# Side-chain swaps in a nanobody against Cmr5

The target was the CRISPR type III-B/RAMP module-associated protein Cmr5.

Target sequence: MSKLAELFENEAIKDFGKALRRALRIGEDYSSLVELEYVESKEQFVEAIKRFLRRYETLAKKGYKGKPLTRPKETSLVELMRLVDEYGVKLVRSALISYTLVKGGEENE

Starting nanobody, numbered sequentially along the chain: QVQLVESGGGVVQTGDSLMLSCTVSGHPVEYLAIGWFRQTPRKQREFVAAISAFGIRTIYGNSVKGRFTVSRDNAKNMVYLRMNSLKPEDTAVYFCAVLKGINDGGVSPDDVAYWGQGTQVTVSS

The predicted pose of the binder on its target:
Amino acid sequence: MSKLAELFENEAIKDFGKALRRALRIGEDYSSLVELEYVESKEQFVEAIKRFLRRYETLAKKGYKGKPLTRPKETSLVELMRLVDEYGVKLVRSALISYTLVKGGEENE
Amino acid sequence: QVQLVESGGGVVQTGDSLMLSCTVSGHPVEYLAIGWFRQTPRKQREFVAAISAFGIRTIYGNSVKGRFTVSRDNAKNMVYLRMNSLKPEDTAVYFCAVLKGINDGGVSPDDVAYWGQGTQVTVSS
């Protein structure tokens, strides 16, 4: 199994990927994906995630169909940072972007 | 590996202010959700306040809302609880904790990953 395929099965990648996807589909948040595509360091990755979570908080409070949006778990953030340390930022950003854009693994397995 | 050490507890009078500190080692505090809990003898730990990763959300227990403020200093790897307008009912051992998650209504002790050792706060009449 490729390292990217391993990352696709990680619960933190799924959790953030689902949140990014909700932000994209409901909030038209294309900025988060663009920012992630260009990160090259852990510091840039952290800032991109921080900006995403700030935008997401506004969207989550506004909600969709009368309900607040689910936020990524705090433990998922910790795991995501560990994955960056283990796999490198480029592979982790690729896993997040790919998961967000390719929805089939989440709902139609 | 993550360790939490509380400080700043002591004996104060009703109406005083006090600031507790939580020193975090073994992990950057910036990426952690940190909560404050308090406990009196024979009671379950009560949720006091929480601050999310990056400081995007703060939430407070109903009994302390408006009087207590949670904050963070990432450069020092510390979290603070500023307690104003202290009452005898605030007397307790205060714990900081690393959280697994934060709910809109508070945080259950079951959602704590790591506990600190605690610091005593005593509020005299």
């Amino acid at each position: 199994m490729s390292k990217l395929a391993e990352l696709f099965e990680n619960e933190a990648i799924k959790d953030f990927g689902k949140a990014l996807r909700r932000a994209l589909r409901i909030g038209e948040d294309y900025s988060s994906l663009v920012e992630l595509e260009y990160v090259e360091s852990k510091e840039q990755f952290v800032e991109a995630i921080k900006r995403f979570l700030r935008r997401y908080e506004t969207l989550a409070k506004k909600g969709y169909k009368g309900k607040p949006l689910t936020r990524p778990k705090e433990t998922s953030l910790v795991e995501l940072m560990r994955l960056v340390d283990e796999y490198g930022v480029k592979l982790v950003r690729s896993a997040l972007i790919s998961y967000t854009l390719v929805k089939g693994g989440e709902e139609n397995e | 590996q993550v360790q939490l050490v509380e400080s700043g507890g002591g004996v104060v009078q009703t109406g005083d202010s006090l600031m507790l500190s939580c020193t975090v080692s073994g992990h950057p505090v910036e990426y952690l959700a940190i909560g404050w809990f308090r406990q009196t003898p024979r009671k379950q730990r009560e949720f006091v306040a929480a601050i999310s990763a990056f400081g995007i959300r703060t939430i407070y227990g109903n009994s302390v809302k408006g009087r207590f403020t949670v904050s963070r200093d990432n450069a020092k790897n510390m979290v603070y609880l500023r307690m104003n307008s202290l009452k005898p009912e605030d007397t307790a051992v205060y714990f900081c904790a690393v959280l697994k998650g934060i709910n809109d209504g508070g945080v259950s002790p079951d959602d704590v990953a790591y506990w600190g050792q605690g610091t005593q706060v005593t509020v005299s009449s």

Every structure and outcome here came from computational prediction, and none was measured at the bench.

Trial 1. The model suggested that p.Ala33His, in CDR1, left affinity for the target far lower than before. In the parent (the best design so far), Ala33 rested against the target's Glu74, but with histidine no reliable binding pose emerged. A plausible inference is that the ring needed more room than the methyl group had occupied.

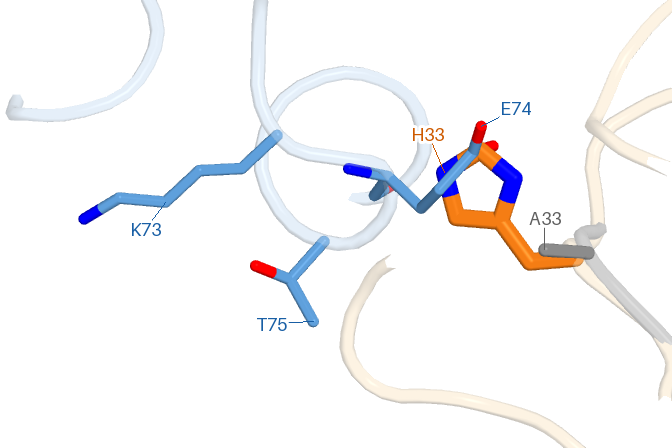
The p.Ala33His variant laid onto the parent's pose near target Lys73, Glu74 and Thr75, with the old side chain gray, the new one orange and target residues blue. Dashes in these pictures mark polar contacts in a single prediction; the text follows the consensus of the predictions, so the two can differ.

Trial 2. Swapped into the parent, the p.Ser52Thr change in CDR2 was predicted to leave binding essentially unaltered. The binder's Ser52 only grazed the target's Glu74, whereas threonine settled against it. Threonine keeps the hydroxyl and adds a methyl group, which apparently fitted without bringing an advantage. The parent kept serine.

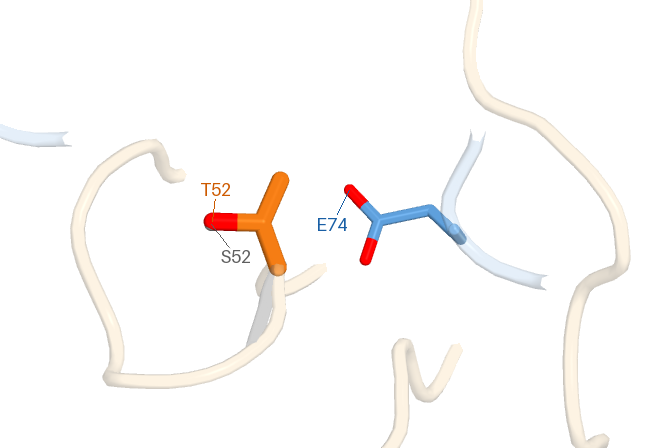
Position 52 with p.Ser52Thr, beside target Glu74.

Trial 3. The complex formed by the target and the binder bearing p.Ala33Ser was predicted to be looser than with the parent. Serine kept alanine's contact with target Glu74 and added a hydrogen bond to it, and the binder's Ile102 also met that glutamate. However, the backbone of binder Ala53 lost its own hydrogen bond to Glu74. The new bond may therefore have come at the expense of a better arrangement.

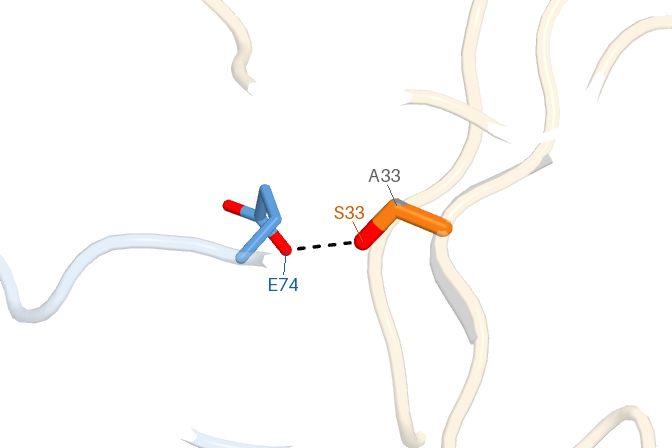
The p.Ala33Ser swap next to target Glu74.

Trial 4. The model suggested that p.Arg57Ile, in CDR2, lowered affinity. The binder's Arg57 formed a salt bridge with target Glu57 and lay against target Arg71, despite their shared positive charge. Isoleucine still touched Glu57 but lost the bridge and the Arg71 contact, while binder His27 reached target Val78. The salt bridge was probably worth more than relief from the nearby like charge.

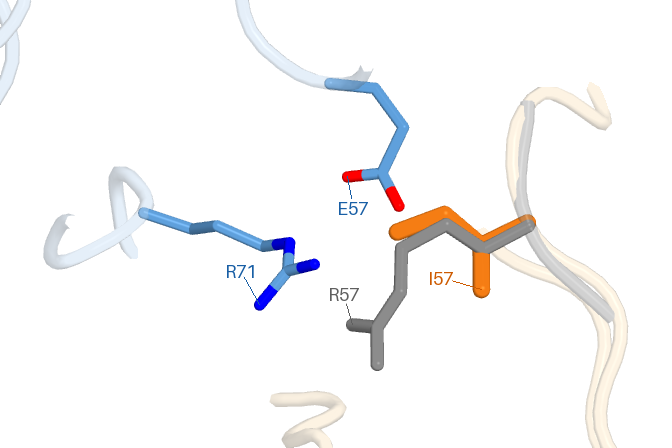
The p.Arg57Ile swap with target Glu57 and Arg71.

Trial 5. Introduced into the parent, p.Phe54Leu in CDR2 impaired predicted binding. The binder's Phe54 covered a helical patch made of target Val46, Lys50, Leu53 and Leu77, a suitable surface for a ring because even lysine has a hydrocarbon stem. Leucine reached only Lys50 and Leu77. Binder Ala53 gained contact with Leu77, but binder Lys100 lost its backbone-to-backbone hydrogen bond with target Thr75. Either the reduced coverage or the lost bond could have contributed.

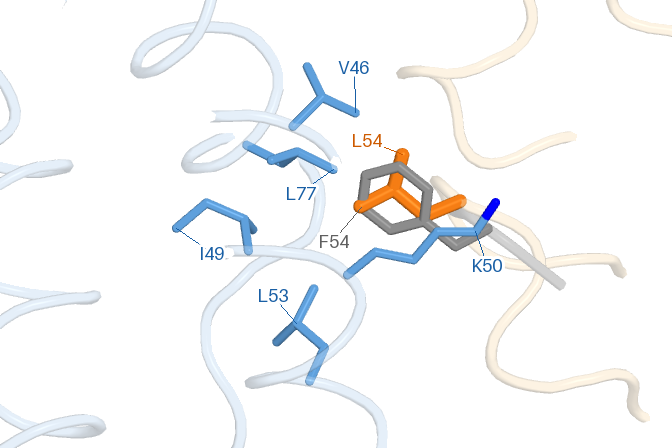
The p.Phe54Leu swap among target Val46, Ile49, Lys50, Leu53 and Leu77.

Trial 6. The complex with the binder bearing p.Phe54Trp was expected to be about as tight as the parent's. Tryptophan retained all of phenylalanine's partners and extended to target Ile49. Elsewhere, binder Ile102 met target Glu74, while the backbone of binder Ala53 lost its hydrogen bond to that residue. The patch seemed able to hold a larger ring, with gains and losses perhaps cancelling, and phenylalanine stayed.

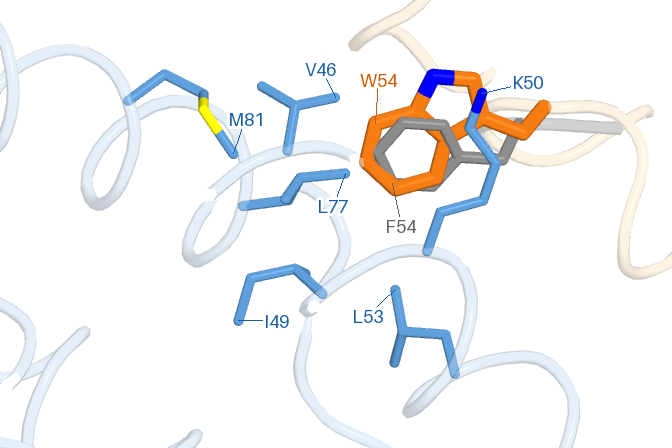
The p.Phe54Trp swap among target Val46, Ile49, Lys50, Leu53, Leu77 and Met81.

Trial 7. The model suggested that p.Ser52Leu left affinity much lower than before. Like serine, leucine made only glancing contact with target Glu74, so the changes lay around it. Binder Ala53 lost its backbone hydrogen bond to Glu74, and binder Arg57 no longer nestled against target Glu57 and Arg71, although binder His27 gained contact with target Val78. The extra bulk may have disturbed how CDR2 sat.

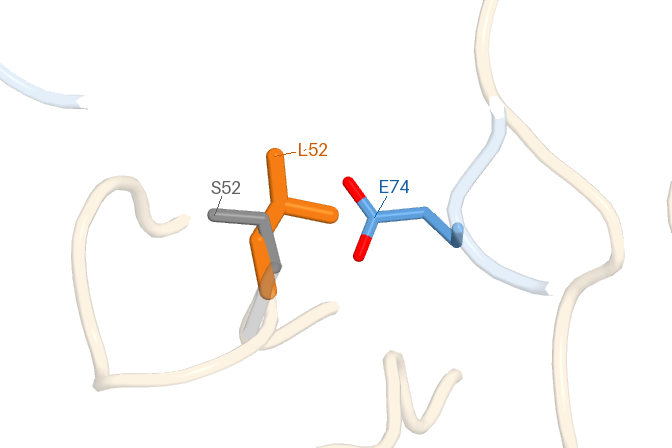
Position 52 with p.Ser52Leu, near target Glu74.

Trial 8. Swapped into the parent, the p.Ile56Phe change in CDR2 severely impaired predicted binding. The binder's Ile56 lay along a target helix, touching Leu53, Arg54 and Glu57. Phenylalanine kept Leu53 and Arg54 but exchanged Glu57 for Lys50, and binder His27 again met target Val78. These modest shifts did not explain so large a drop, though a flat ring may have fitted less well than a compact, branched side chain.

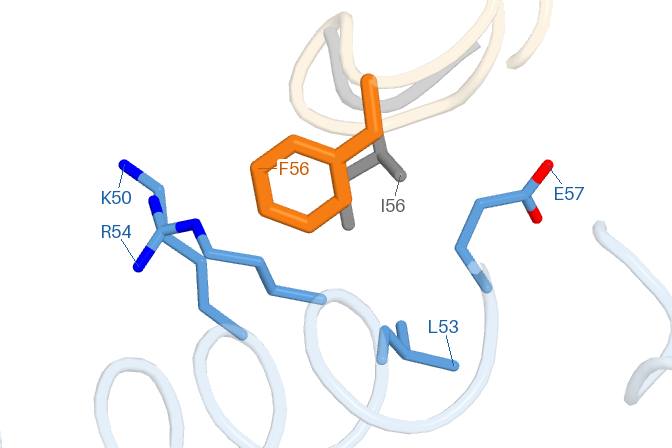
The p.Ile56Phe swap beside target Lys50, Leu53, Arg54 and Glu57.

Trial 9. The complex formed with the binder bearing p.Tyr31Pro, in CDR1, was likely looser than the parent's, according to the prediction. Tyrosine spanned the target's hydrophobic Val46 and Met81, whereas proline reached only Met81. Losing Val46 offered one explanation. Proline also restricts the backbone and lacks an amide hydrogen, so it may have altered the loop as well.

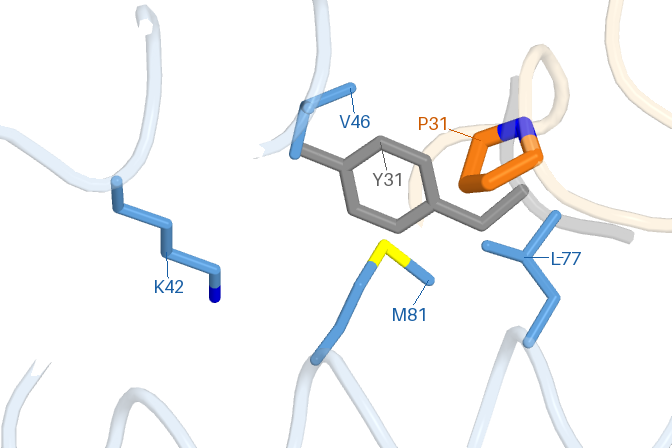
The p.Tyr31Pro swap with target Lys42, Val46, Leu77 and Met81.

Trial 10. The model suggested that p.Phe54Met reduced affinity sharply. Phenylalanine had lain across target Val46, Lys50, Leu53 and Leu77, but the methionine variant could not be placed with confidence, leaving no dependable contacts to compare. Hydrophobicity alone seemed insufficient here, and methionine's flexible chain may have held the patch less well than a ring or a branched side chain.

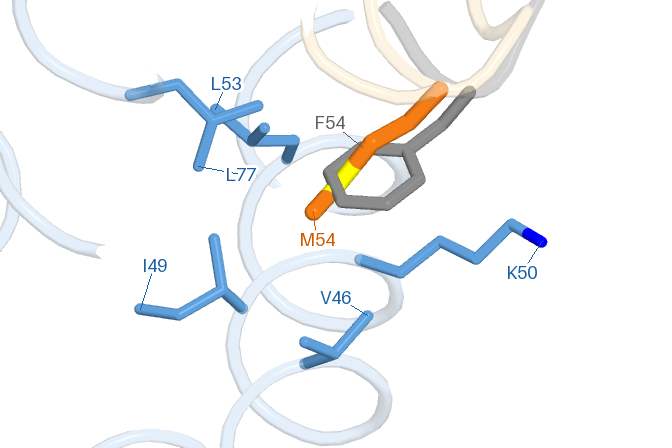
The p.Phe54Met swap shown with target Val46, Ile49, Lys50, Leu53 and Leu77.

Trial 11. Placed in the parent, p.Arg57Met was predicted to impair binding greatly. Methionine has much of arginine's length but no charge. It merely brushed target Glu57, with no salt bridge and no contact with target Arg71. Both neutral replacements had now removed the bridge and fared poorly, pointing to a role for the charge. Isoleucine's closer contact with Glu57 might explain its smaller penalty.

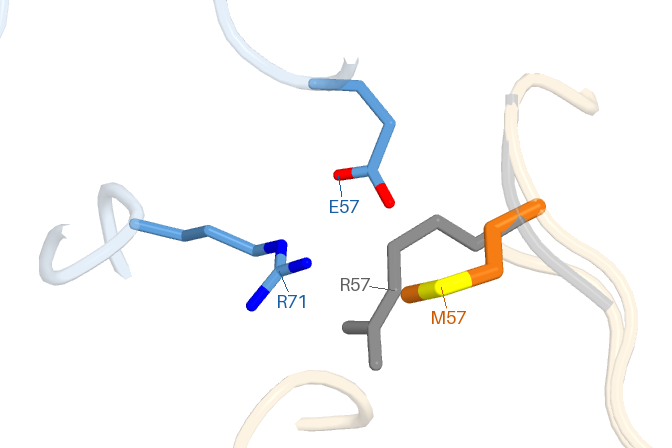
The p.Arg57Met swap with target Glu57 and Arg71.

Trial 12. The complex formed by the target and the binder bearing p.Gly101Arg, in CDR3, was predicted to be tighter than with the parent. Glycine had only skimmed target Glu74, while arginine lay against Lys73 in a target loop. This brought positive charges close together, but both side chains are long and flexible, and the added contact presumably outweighed any repulsion. This variant became the parent.

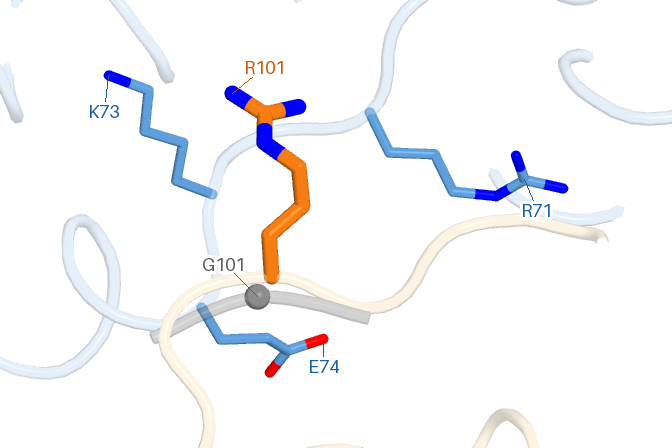
The p.Gly101Arg swap near target Arg71, Lys73 and Glu74.

Trial 13. The model suggested that p.Phe54Leu, now made alongside Arg101, left affinity about where it was. Leucine again kept target Lys50 and Leu77 while giving up Val46 and Leu53, and binder Ala53 again met Leu77. This time binder Ile56 lost contact with target Glu57, but the Lys100 backbone bond lost in trial 5 was not affected. The cost of leucine thus seemed to depend on the rest of the interface. The parent retained Phe54.

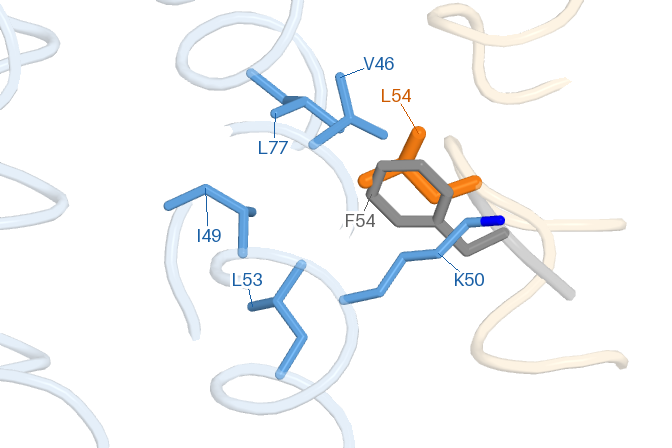
The p.Phe54Leu swap in the Arg101 parent, among target Val46, Ile49, Lys50, Leu53 and Leu77.

Trial 14. Swapped into the parent, the p.Ala33Gly change boosted predicted binding. Alanine had pressed against target Glu74, whereas glycine, which has no side chain, hardly reached it. Read with the histidine and serine results, this suggested that the glutamate needed space, although glycine's backbone freedom could also have helped. The swap was carried forward together with Arg101.

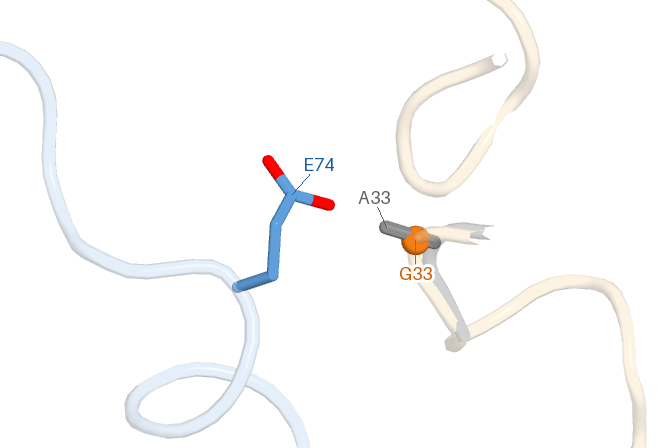
The p.Ala33Gly swap next to target Glu74.

Trial 15. The complex with the binder bearing p.Ile56Asn was expected to be looser than the parent's. Isoleucine's close fit against target Leu53, Arg54 and Glu57 dwindled to faint contact with Leu53 and Glu57. A polar amide might seem suited to charged neighbors, but this position probably relied on nonpolar contact with the leucine and the stems of the charged residues.

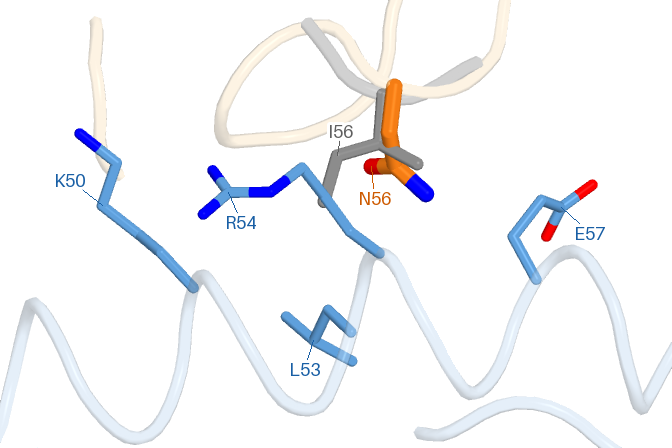
The p.Ile56Asn swap beside target Lys50, Leu53, Arg54 and Glu57.

Trial 16. The model suggested that p.Ile102Phe, in CDR3, left affinity lower than before. Both side chains leaned on target Glu74, so the ring gained no new partner. Binder Arg101 also lost its close charge approach to target Lys73, which by itself should not have been costly. The contacts did not account for the decline, beyond hinting at a shift in the loop.

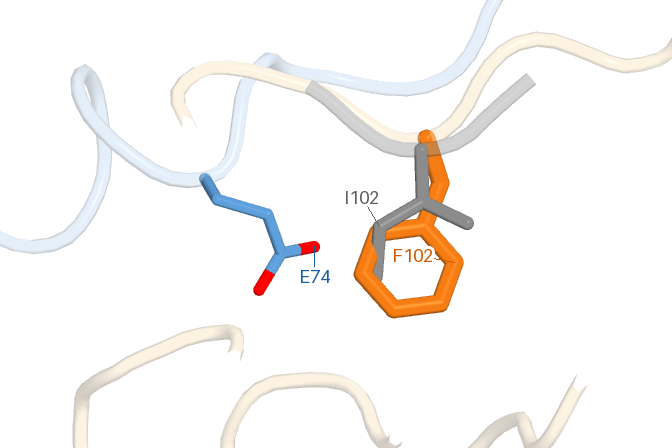
The p.Ile102Phe swap next to target Glu74.

Trial 17. Swapped into the parent, the p.Ser52Arg change was predicted to weaken binding drastically. Where serine had scarcely reached target Glu74, arginine lay against it and formed a salt bridge, but also came near the positive target Arg71. Binder Arg57 lost its contact with Arg71, and binder Lys100 lost a backbone hydrogen bond to target Thr75. As with leucine, bulk at this position probably displaced useful interactions, and repulsion may have added to the cost.

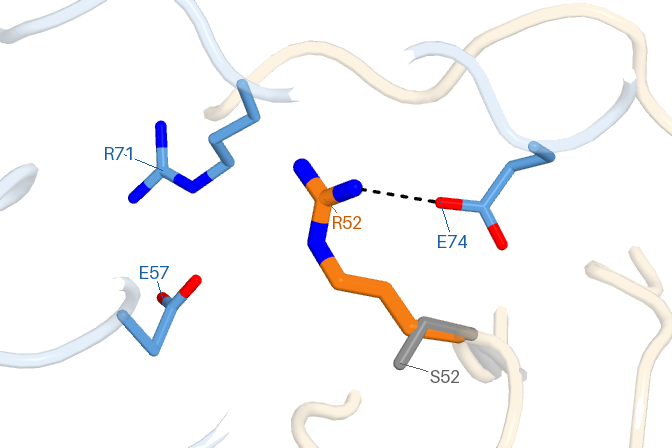
The p.Ser52Arg swap with target Glu57, Arg71 and Glu74.

The best design overall was the parent established in trial 14, p.Ala33Gly + p.Gly101Arg. Its predicted binding was far better than that of the starting nanobody, and its interface was modelled with confidence.

Final sequence: QVQLVESGGGVVQTGDSLMLSCTVSGHPVEYLGIGWFRQTPRKQREFVAAISAFGIRTIYGNSVKGRFTVSRDNAKNMVYLRMNSLKPEDTAVYFCAVLKRINDGGVSPDDVAYWGQGTQVTVSS

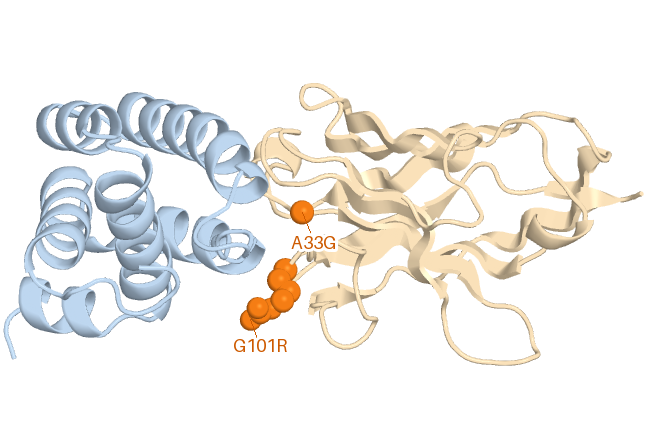
The whole final complex, with the target pale blue, the binder pale orange and the changed positions as orange spheres.

For this target, the predictions favored nonpolar cover over the helical surface. Binder position 54 did well with phenylalanine or tryptophan over target Val46, Lys50, Leu53 and Leu77, while leucine was tolerated only in the Arg101 parent. Position 56 favored branched, aliphatic isoleucine against target Leu53, Arg54 and Glu57, and position 31 favored tyrosine's reach to target Val46.

Around target Glu74, the predictions favored small binder residues, with glycine at 33 and serine or threonine at 52. In the final model, that glutamate was hydrogen bonded by the backbones of binder Ala53 and Lys100, and Lys100 also bonded to target Thr75. Beside them, isoleucine was preferred to phenylalanine at binder position 102.

The favored charged residues were binder Arg57, bridging to target Glu57, and binder Arg101, lying along target Lys73. Binder Glu30 and Asp104 formed further salt bridges with target Lys50 and Arg71, respectively, though neither was varied.

The predictions argued against anything larger than alanine at binder position 33, bulk at 52, methionine at 54, a ring or an amide at 56, neutral hydrophobic residues at 57 and proline at 31. They also cautioned against judging a swap by one contact, since new side-chain bonds to target Glu74 accompanied weaker predicted binding when existing backbone bonds were lost.